Substitutions in a nanobody designed against a HIRAN domain-containing protein

The target, a HIRAN domain-containing protein, has the sequence: MSQMRTYIVGSVHHKGAREAIADLRTDEVLTLRREPHNQYDRNAVAVYDACGQMLGYIPRQDAPAVAKVLDLKLPAVAKCRAKGTTSVEINWETKQYEQQP

The starting nanobody has the sequence: QVQLQESGGGLVQAGGSLRLSCAASGRTSSILAMGWFRQAPGKEREFVAAINWSRGSTNYADSVKGRFTISRDNAKNTVYLQMNSLKPEDTAVYYCAAVVLTEKSVIDKYWGQGTQVTVSS

Here is the predicted structure of the unmutated complex.
């Protein structure tokens, strides 16, 4: 298993996102959605809660690594690291080595 | 694997009320959220309401806020949708959905077979 600590950005631009983040619980599972055709970032990864509430995006500096995991279809789980914060931990399954094609 | 059984649909006059139920069975400890979608003839399936399974927070489509209430009974693994002040525009097949974390650490969504709600004017 491999891990990244990252965070959610852009919440001010999405209806209800800041309020939803304030209600997140430690270890709450979040969903990641790839946006490969996003006009601002081809590596864009959107973050939602389990109820479908948009929370924001993975920041540009971390998005390439997360997008690679998702594009390779590796099992991955994102979760809130600390109650009421934008802090996120992403864990994904690695095979023998992460250099898989 | 999660199985979903919906009930409570039917025919009701405008202004009336219905309560939908959806019982989950199987690997229910992996449920992250449950909710309802609906699909009217000739339209795309649309979100209605959802409830976070651990913290109980709710999310509603704007078209149903103030009229519909989602709730849960964790002991029975059941989600409810109380639909008040029903309008003809609420006529649709209502589908229960569950968001599930699988054993392979994949988030997946399961659907019920749907229950018809018809609101006559």
């Amino acid at each position: 298993m491999s891990q990244m600590r990252t965070y959610i950005v852009g919440s001010v631009h999405h209806k209800g996102a800041r309020e939803a983040i304030a209600d997140l619980r430690t270890d709450e599972v979040l969903t990641l959605r790839r946006e490969p055709h996003n006009q601002y970032d081809r590596n864009a990864v959107a973050v939602y809660d389990a109820c479908g509430q948009m929370l924001g995006y993975i920041p540009r500096q971390d998005a390439p690594a997360v997008a690679k995991v998702l594009d390779l279809k590796l099992p991955a789980v994102a979760k809130c690291r600390a109650k009421g914060t934008t802090s996120v931990e992403i864990n994904w399954e690695t095979k023998q080595y992460e250099q898989q094609p | 694997q999660v199985q979903l059984q919906e009930s409570g649909g039917g025919l009701v006059q405008a202004g009336g009320s219905l309560r939908l139920s959806c019982a989950a069975s199987g690997r229910t400890s992996s449920i992250l959220a449950m909710g309802w979608f609906r699909q009217a003839p000739g339209k795309e399936r649309e979100f209605v309401a959802a409830i976070n399974w651990s913290r109980g927070s709710t999310n509603y489509a704007d078209s149903v806020k103030g009229r519909f209430t989602i709730s849960r009974d964790n002991a029975k693994n059941t989600v409810y949708l109380q639909m008040n002040s029903l309008k003809p525009e609420d006529t649709a097949v209502y589908y229960c959905a569950a968001v599930v974390l699988t054993e392979k650490s994949v988030i997946d969504k399961y659907w019920g077979q749907g229950t018809q709600v018809t609101v006559s004017s």

Residues are numbered sequentially along each chain, without an antibody numbering scheme. All structures and binding effects here are computed, and none of these nanobodies has been made or assayed.

The starting design sits against a target loop carrying Ala50 and Cys51, which the binder meets with Ala33 of CDR1 and its own Ala50 in CDR2. Nearby, CDR2 faces a charged patch formed by the target's Asp23, Arg25, Glu28 and Asp49. The binder's Leu32 and Ile107 rest on the target strand bearing Val29 and Thr31, and Val106 of CDR3 lies against the target's Pro75. Each trial makes one substitution in the current lead, the best design so far, and is judged against it.

The first trial changes Lys104 to Thr in CDR3, where the lysine only grazes the target's Pro75. The substitution is predicted to be harmless but no help, so the starting design remains the lead. Threonine brushes Pro75 and Glu93, and elsewhere the backbone of the binder's Ser54 gains a hydrogen bond to the target's Arg25. Position 104 seems too peripheral for the lysine's charge to matter much.

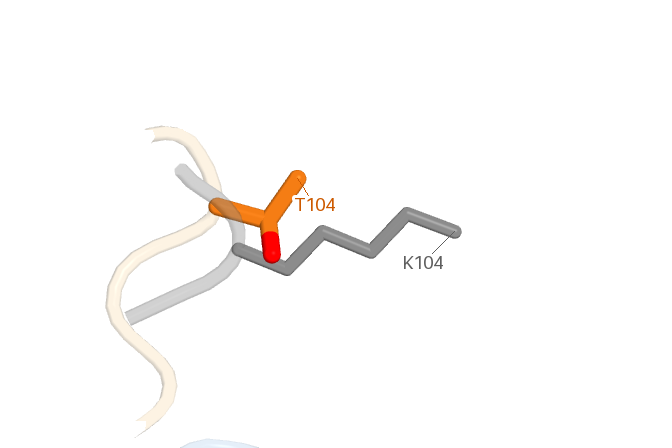
Lys104 to Thr, with no target residue near enough to draw; in the close-ups the old side chain is gray, the new one orange and target residues blue. Here and below, any dashes link polar atoms that lie close in one sampled model; the text follows the consensus of the predictions, so the two can differ.

The second trial takes the binder's Ala50 to Tyr. This CDR2 alanine lies against the target's Cys51. The change is predicted to impair binding severely and is dropped. The variant has no reliable modelled pose from which to read contacts, but a methyl group that already reaches the target probably leaves no room for an aromatic ring.

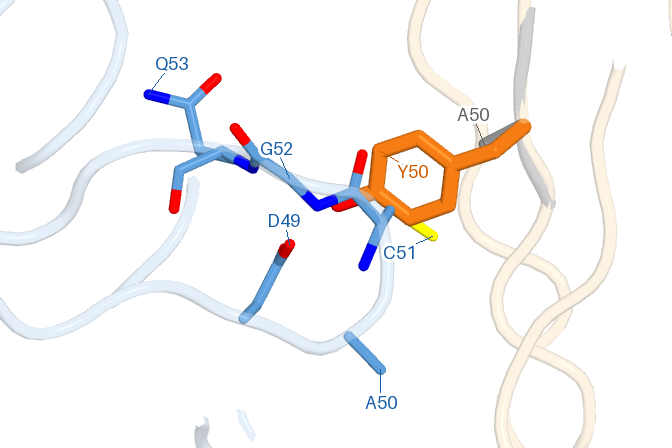
The binder's Ala50 to Tyr, with the designs superimposed beside target residues Asp49 through Gln53.

Next comes Ser57 to Tyr, at a CDR2 position in slight contact with the same target cysteine. This is predicted to be very damaging, and serine stays. The complex can no longer be modelled with confidence. Light contact need not mean free space, and the gap here may admit only a small side chain.

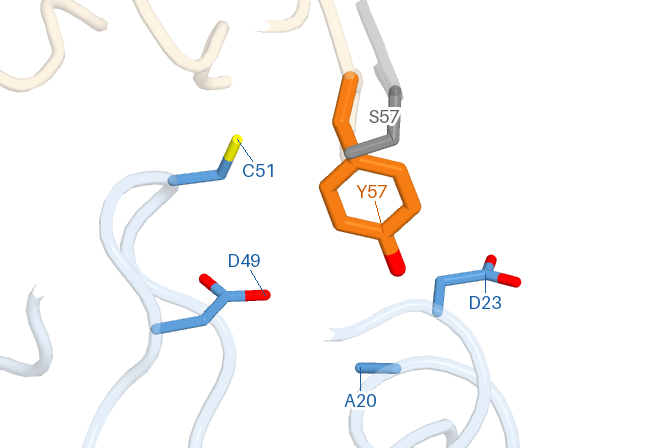
Ser57 to Tyr, shown with the target's Ala20, Asp23, Asp49 and Cys51.

The fourth trial changes Arg55 to Lys in CDR2. The arginine lies against the target's Asp23, Arg25 and Glu28 and forms salt bridges with Glu28 and Asp49. Lysine is predicted to improve binding, and this variant becomes the current lead. It keeps the Glu28 salt bridge and the packing on Arg25 and Glu28, exchanges the Asp49 bridge for one with Asp23, and hydrogen bonds to the Asp23 backbone. Both residues are positive, so the gain probably comes from geometry: a compact ammonium group may fit among these oxygens better than a broad, flat guanidinium.

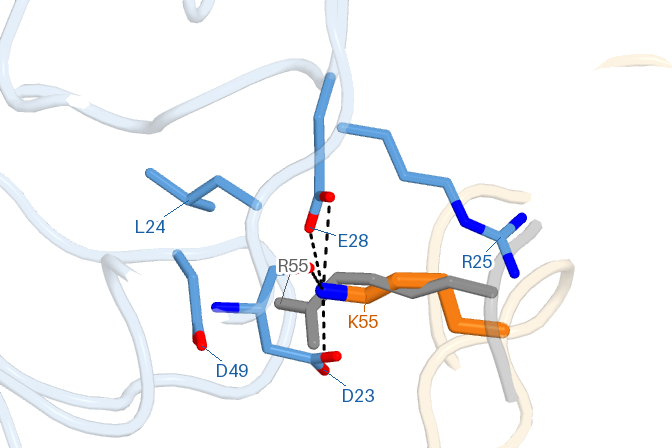
Arg55 to Lys among the target's Asp23, Leu24, Arg25, Glu28 and Asp49.

In CDR3, Ile107 to Phe replaces a side chain that rests on the target's Val29 and Thr31. The prediction is that this is strongly harmful, so it is not kept. No dependable pose emerges. Phenylalanine is also hydrophobic, which suggests a problem of shape, with a longer, rigid ring unable to settle against the strand as the branched isoleucine does.

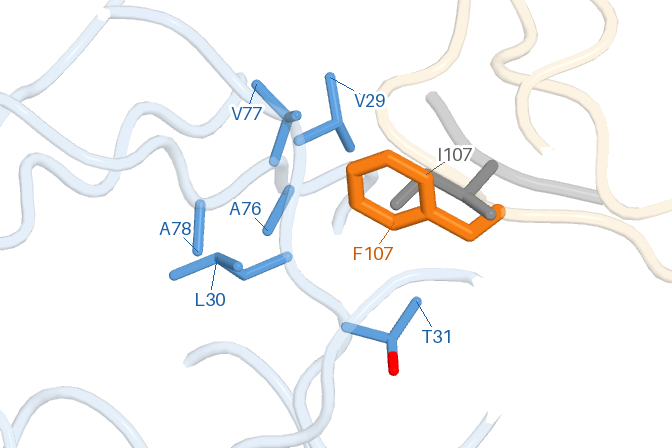
Ile107 to Phe, with the designs superimposed near the target's Val29, Leu30, Thr31 and Ala76 through Ala78.

The sixth trial, Leu32 to Arg, alters the CDR1 residue that covers the target's Val29. Predicted binding is greatly impaired, and leucine is retained. The model cannot place the variant with any certainty. A likely cause is that a hydrophobic contact gives way to a long, charged side chain that valine can neither pair with nor solvate.

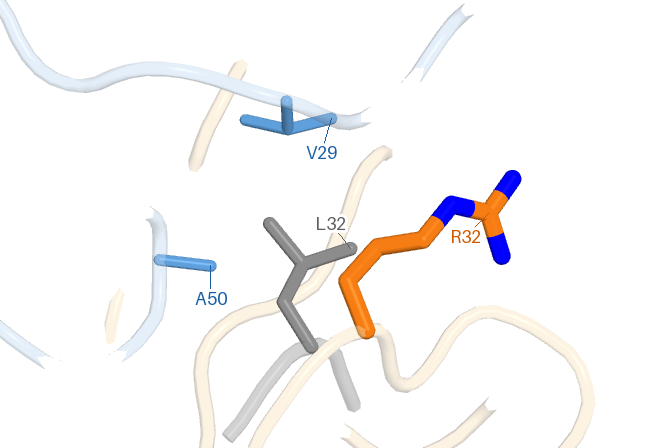
Leu32 to Arg beside the target's Val29 and Ala50.

Ile51 to Tyr follows, at a CDR2 residue that makes only glancing contact with the target's Cys51. It is predicted to be highly damaging and is set aside. The pose becomes uncertain, and so small a starting contact does not explain the loss. This isoleucine usually points into the body of a nanobody, so tyrosine may disturb the support for CDR2.

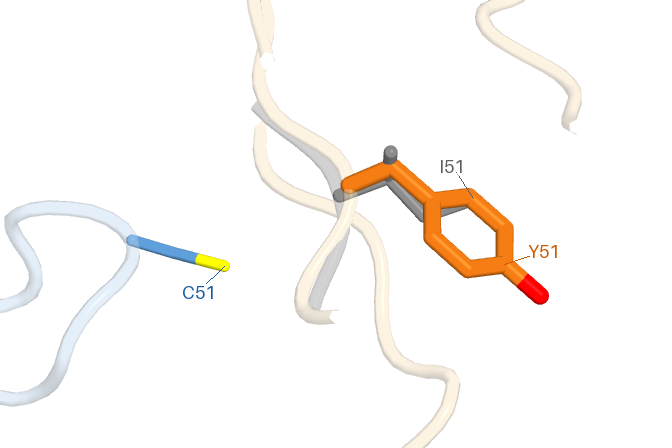
The binder's Ile51 to Tyr, with the designs superimposed next to the target's Cys51.

The eighth trial changes Ser105 to Tyr in CDR3, where the serine has no consistent contact with the target. The substitution is predicted to be advantageous, and it joins Lys55 in the current lead. Tyrosine packs against the target's Met1, Pro75, Ala76, Val77, Asn91, Trp92 and Glu93, and its backbone hydrogen bonds to the backbone of Ala76. The binder's Ile107 also gains contact with Val77. The ring appears to cover a partly hydrophobic surface that serine left unused, while the backbone bond may steady CDR3 against the target strand.

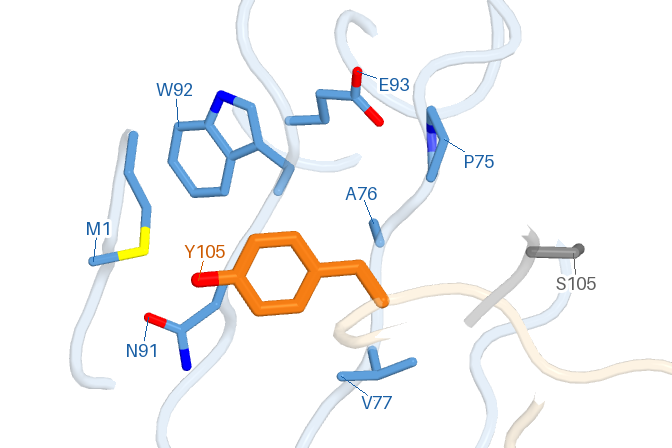
Ser105 to Tyr, with the designs superimposed among the target's Met1, Pro75, Ala76, Val77, Asn91, Trp92 and Glu93.

The ninth trial is Lys104 to Tyr. In the current lead, this lysine lightly touches the target's Met1 and Val77. The change is predicted to impair binding, and the lead stands. The new ring merely skims Pro75 and Glu93, and these contacts offer no clear explanation. Since threonine was tolerated here in the starting design, added bulk beside Tyr105 is a more plausible cause than lost charge.

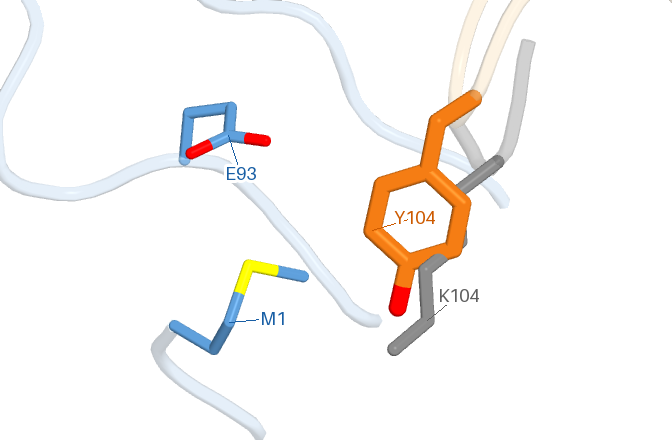
Lys104 to Tyr, shown with the target's Met1 and Glu93.

Back in CDR2, Ser54 to Asn alters a residue just within reach of the target's Arg25. It is predicted to be tolerated, with no real gain, and is not carried forward. Asparagine makes the same faint contact, as might be expected when one small polar residue replaces another at the rim of an interface.

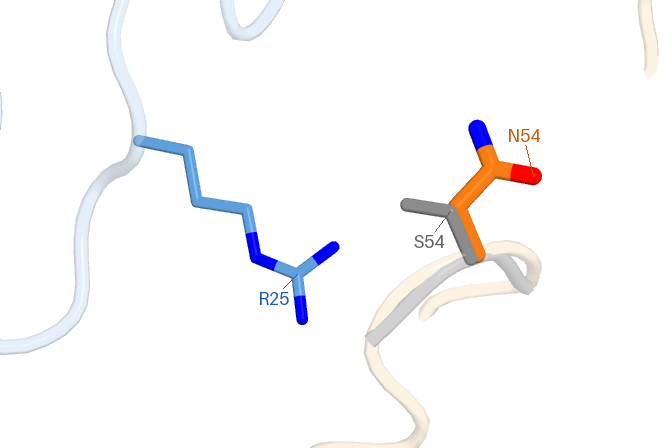
Ser54 to Asn beside the target's Arg25.

The eleventh trial changes Ala33 to Trp in CDR1, where the alanine fits against the target's Ala50 and Cys51. Tryptophan is predicted to be very harmful and is discarded. The model finds no convincing arrangement for the complex. As at the binder's position 50, the target loop probably comes too close to accommodate a large ring.

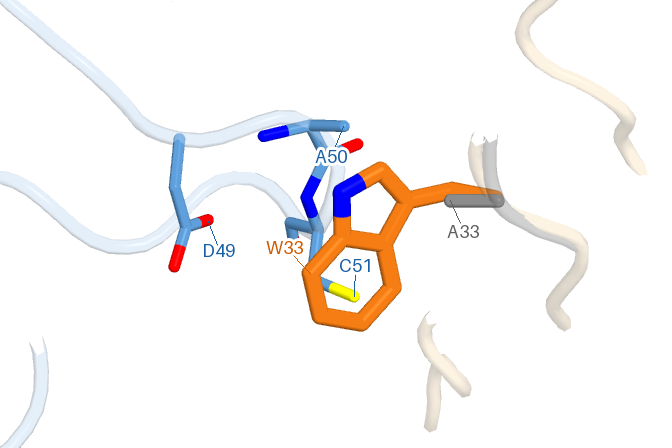
Ala33 to Trp, with the designs superimposed at the target's Asp49, Ala50 and Cys51.

Ile107 to Ser replaces the CDR3 side chain that now contacts the target's Val29, Thr31 and Val77. Binding is predicted to be impaired, so isoleucine stays. Serine makes no lasting contact with the target. The binder's Tyr105 also loses its backbone bond to Ala76 and its packing on Asn91 and Trp92, although Lys104 picks up contact with Glu93. Isoleucine thus seems to brace the loop as well as cover the target. Together with the phenylalanine result, this suggests that the position needs a medium-sized aliphatic residue.

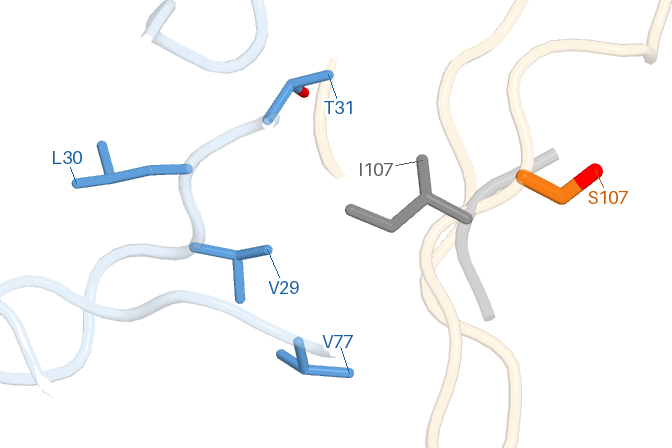
Ile107 to Ser near the target's Val29, Leu30, Thr31 and Val77.

The thirteenth trial is Asn52 to Val in CDR2. The asparagine hydrogen bonds to the target's Glu28 in the starting design, though in the current lead it only brushes Glu28 and Cys51. Valine is predicted to be severely damaging and is not adopted. There is no trustworthy pose to inspect. Valine cannot offer a side-chain hydrogen bond to the nearby carboxylate, and its branching may also strain the loop.

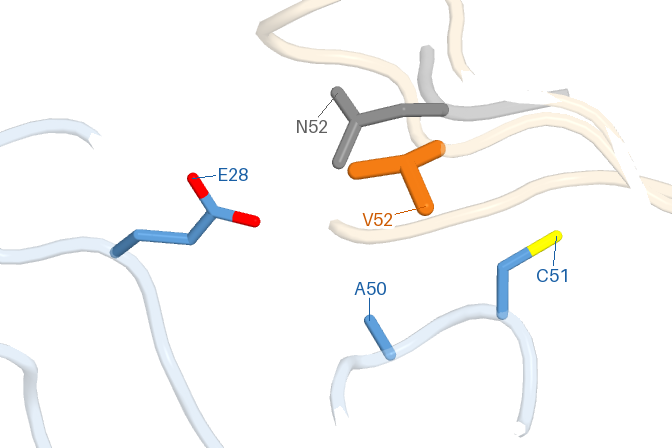
Asn52 to Val, shown with the target's Glu28, Ala50 and Cys51.

The same asparagine, lightly touching the target's Glu28 and Cys51, is next changed by Asn52 to Lys. This is predicted to impair binding greatly, and the lead is unchanged. The new lysine does form salt bridges with Asp23, Glu28 and Asp49, and it packs on Glu28, Asp49 and Cys51. However, the binder's Lys55 loses both its salt bridge and its packing with Glu28 and ends up near the positive Arg25. The two lysines appear to compete for one acidic patch, so new salt bridges need not mean a net gain. With valine also disfavored, position 52 seems to need a compact, neutral, polar side chain.

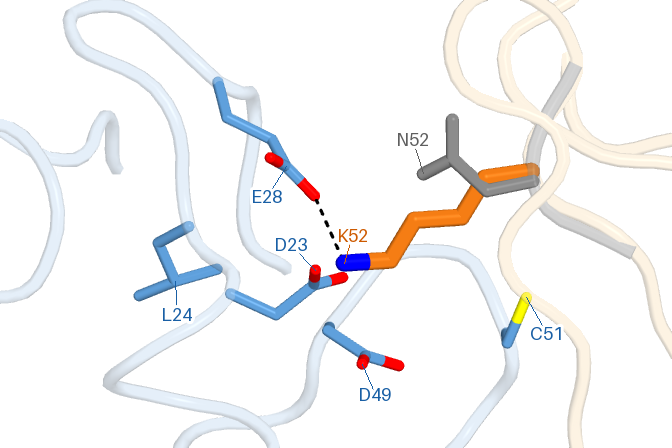
Asn52 to Lys among the target's Asp23, Leu24, Glu28, Asp49 and Cys51.

The fifteenth trial, Val106 to Glu, changes the CDR3 residue lying on the target's Pro75. Glutamate is predicted to be strongly harmful, and valine is kept. The new side chain still lies on Pro75, but the neighboring Tyr105 loses its packing on Pro75, Trp92 and Glu93. Proline offers a carboxylate no partner, and accommodating the charge may shift the loop enough to unseat the tyrosine.

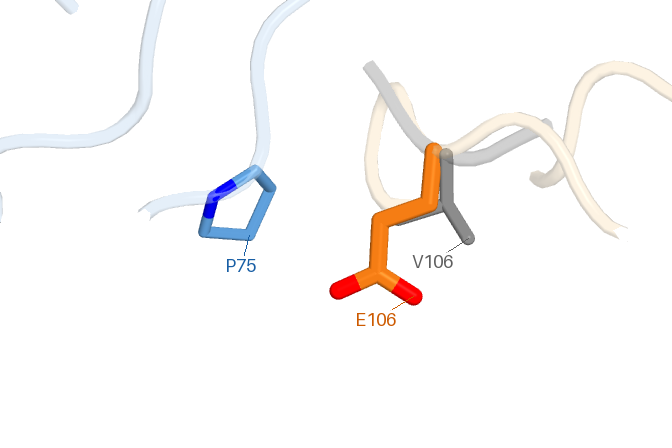
Val106 to Glu beside the target's Pro75.

The sixteenth trial changes Asn59 to Leu in CDR2, where the asparagine makes slight contact with the target's Cys51 and Gln53. The substitution is predicted to be helpful, and the variant becomes the current lead. Leucine packs properly against both residues. Its size is close to that of asparagine, but its nonpolar surface probably better suits the cysteine sulfur and the methylene groups of the glutamine.

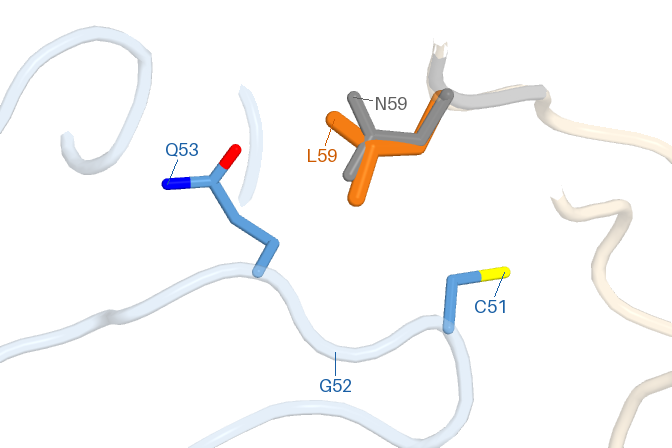
Asn59 to Leu beside the target's Cys51, Gly52 and Gln53.

The best design overall therefore combines Arg55 to Lys, Ser105 to Tyr and Asn59 to Leu. It is predicted to bind far better than the starting nanobody, and its interface is modelled with confidence. In that model, the binder's Asn52 hydrogen bonds to the target's Glu28, and Ser57 hydrogen bonds to Asp23.

Its sequence is: QVQLQESGGGLVQAGGSLRLSCAASGRTSSILAMGWFRQAPGKEREFVAAINWSKGSTLYADSVKGRFTISRDNAKNTVYLQMNSLKPEDTAVYYCAAVVLTEKYVIDKYWGQGTQVTVSS

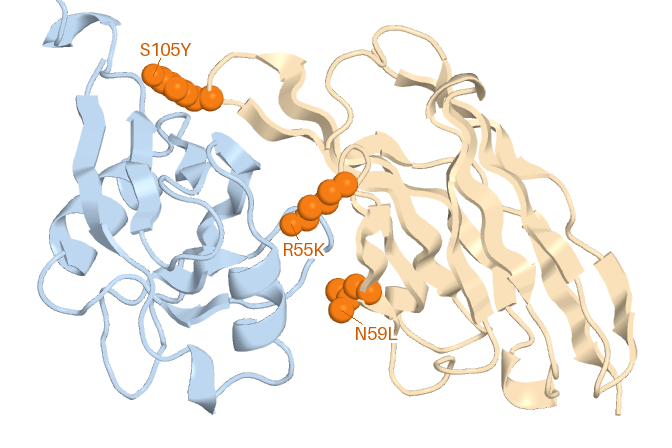
The final complex, with the target in pale blue, the binder in pale orange and the side chains that differ from the start as orange spheres.

The predictions favor a binder that fits closely around the target's Ala50 and Cys51, with alanines at binder positions 33 and 50, a small Ser57, the existing Ile51 and a nonpolar Leu59. At the target's Asp23 and Glu28, they favor a single lysine at position 55, accompanied by the neutral, polar Asn52. In CDR3 they favor Tyr105 on the surface around the target's Pro75, Val77 and Trp92, supported by the aliphatic Val106 and Ile107, while Leu32 of CDR1 covers the target's Val29. Binder positions 54 and 104 contribute little and accept the small polar replacements tried.

The predictions argue against large rings at binder positions 33, 50, 51, 57, 104 and 107, and against charged replacements for the hydrophobic Leu32 and Val106. They also disfavor shrinking Ile107 to serine, or giving position 52 either a nonpolar side chain or a positive charge that competes with Lys55.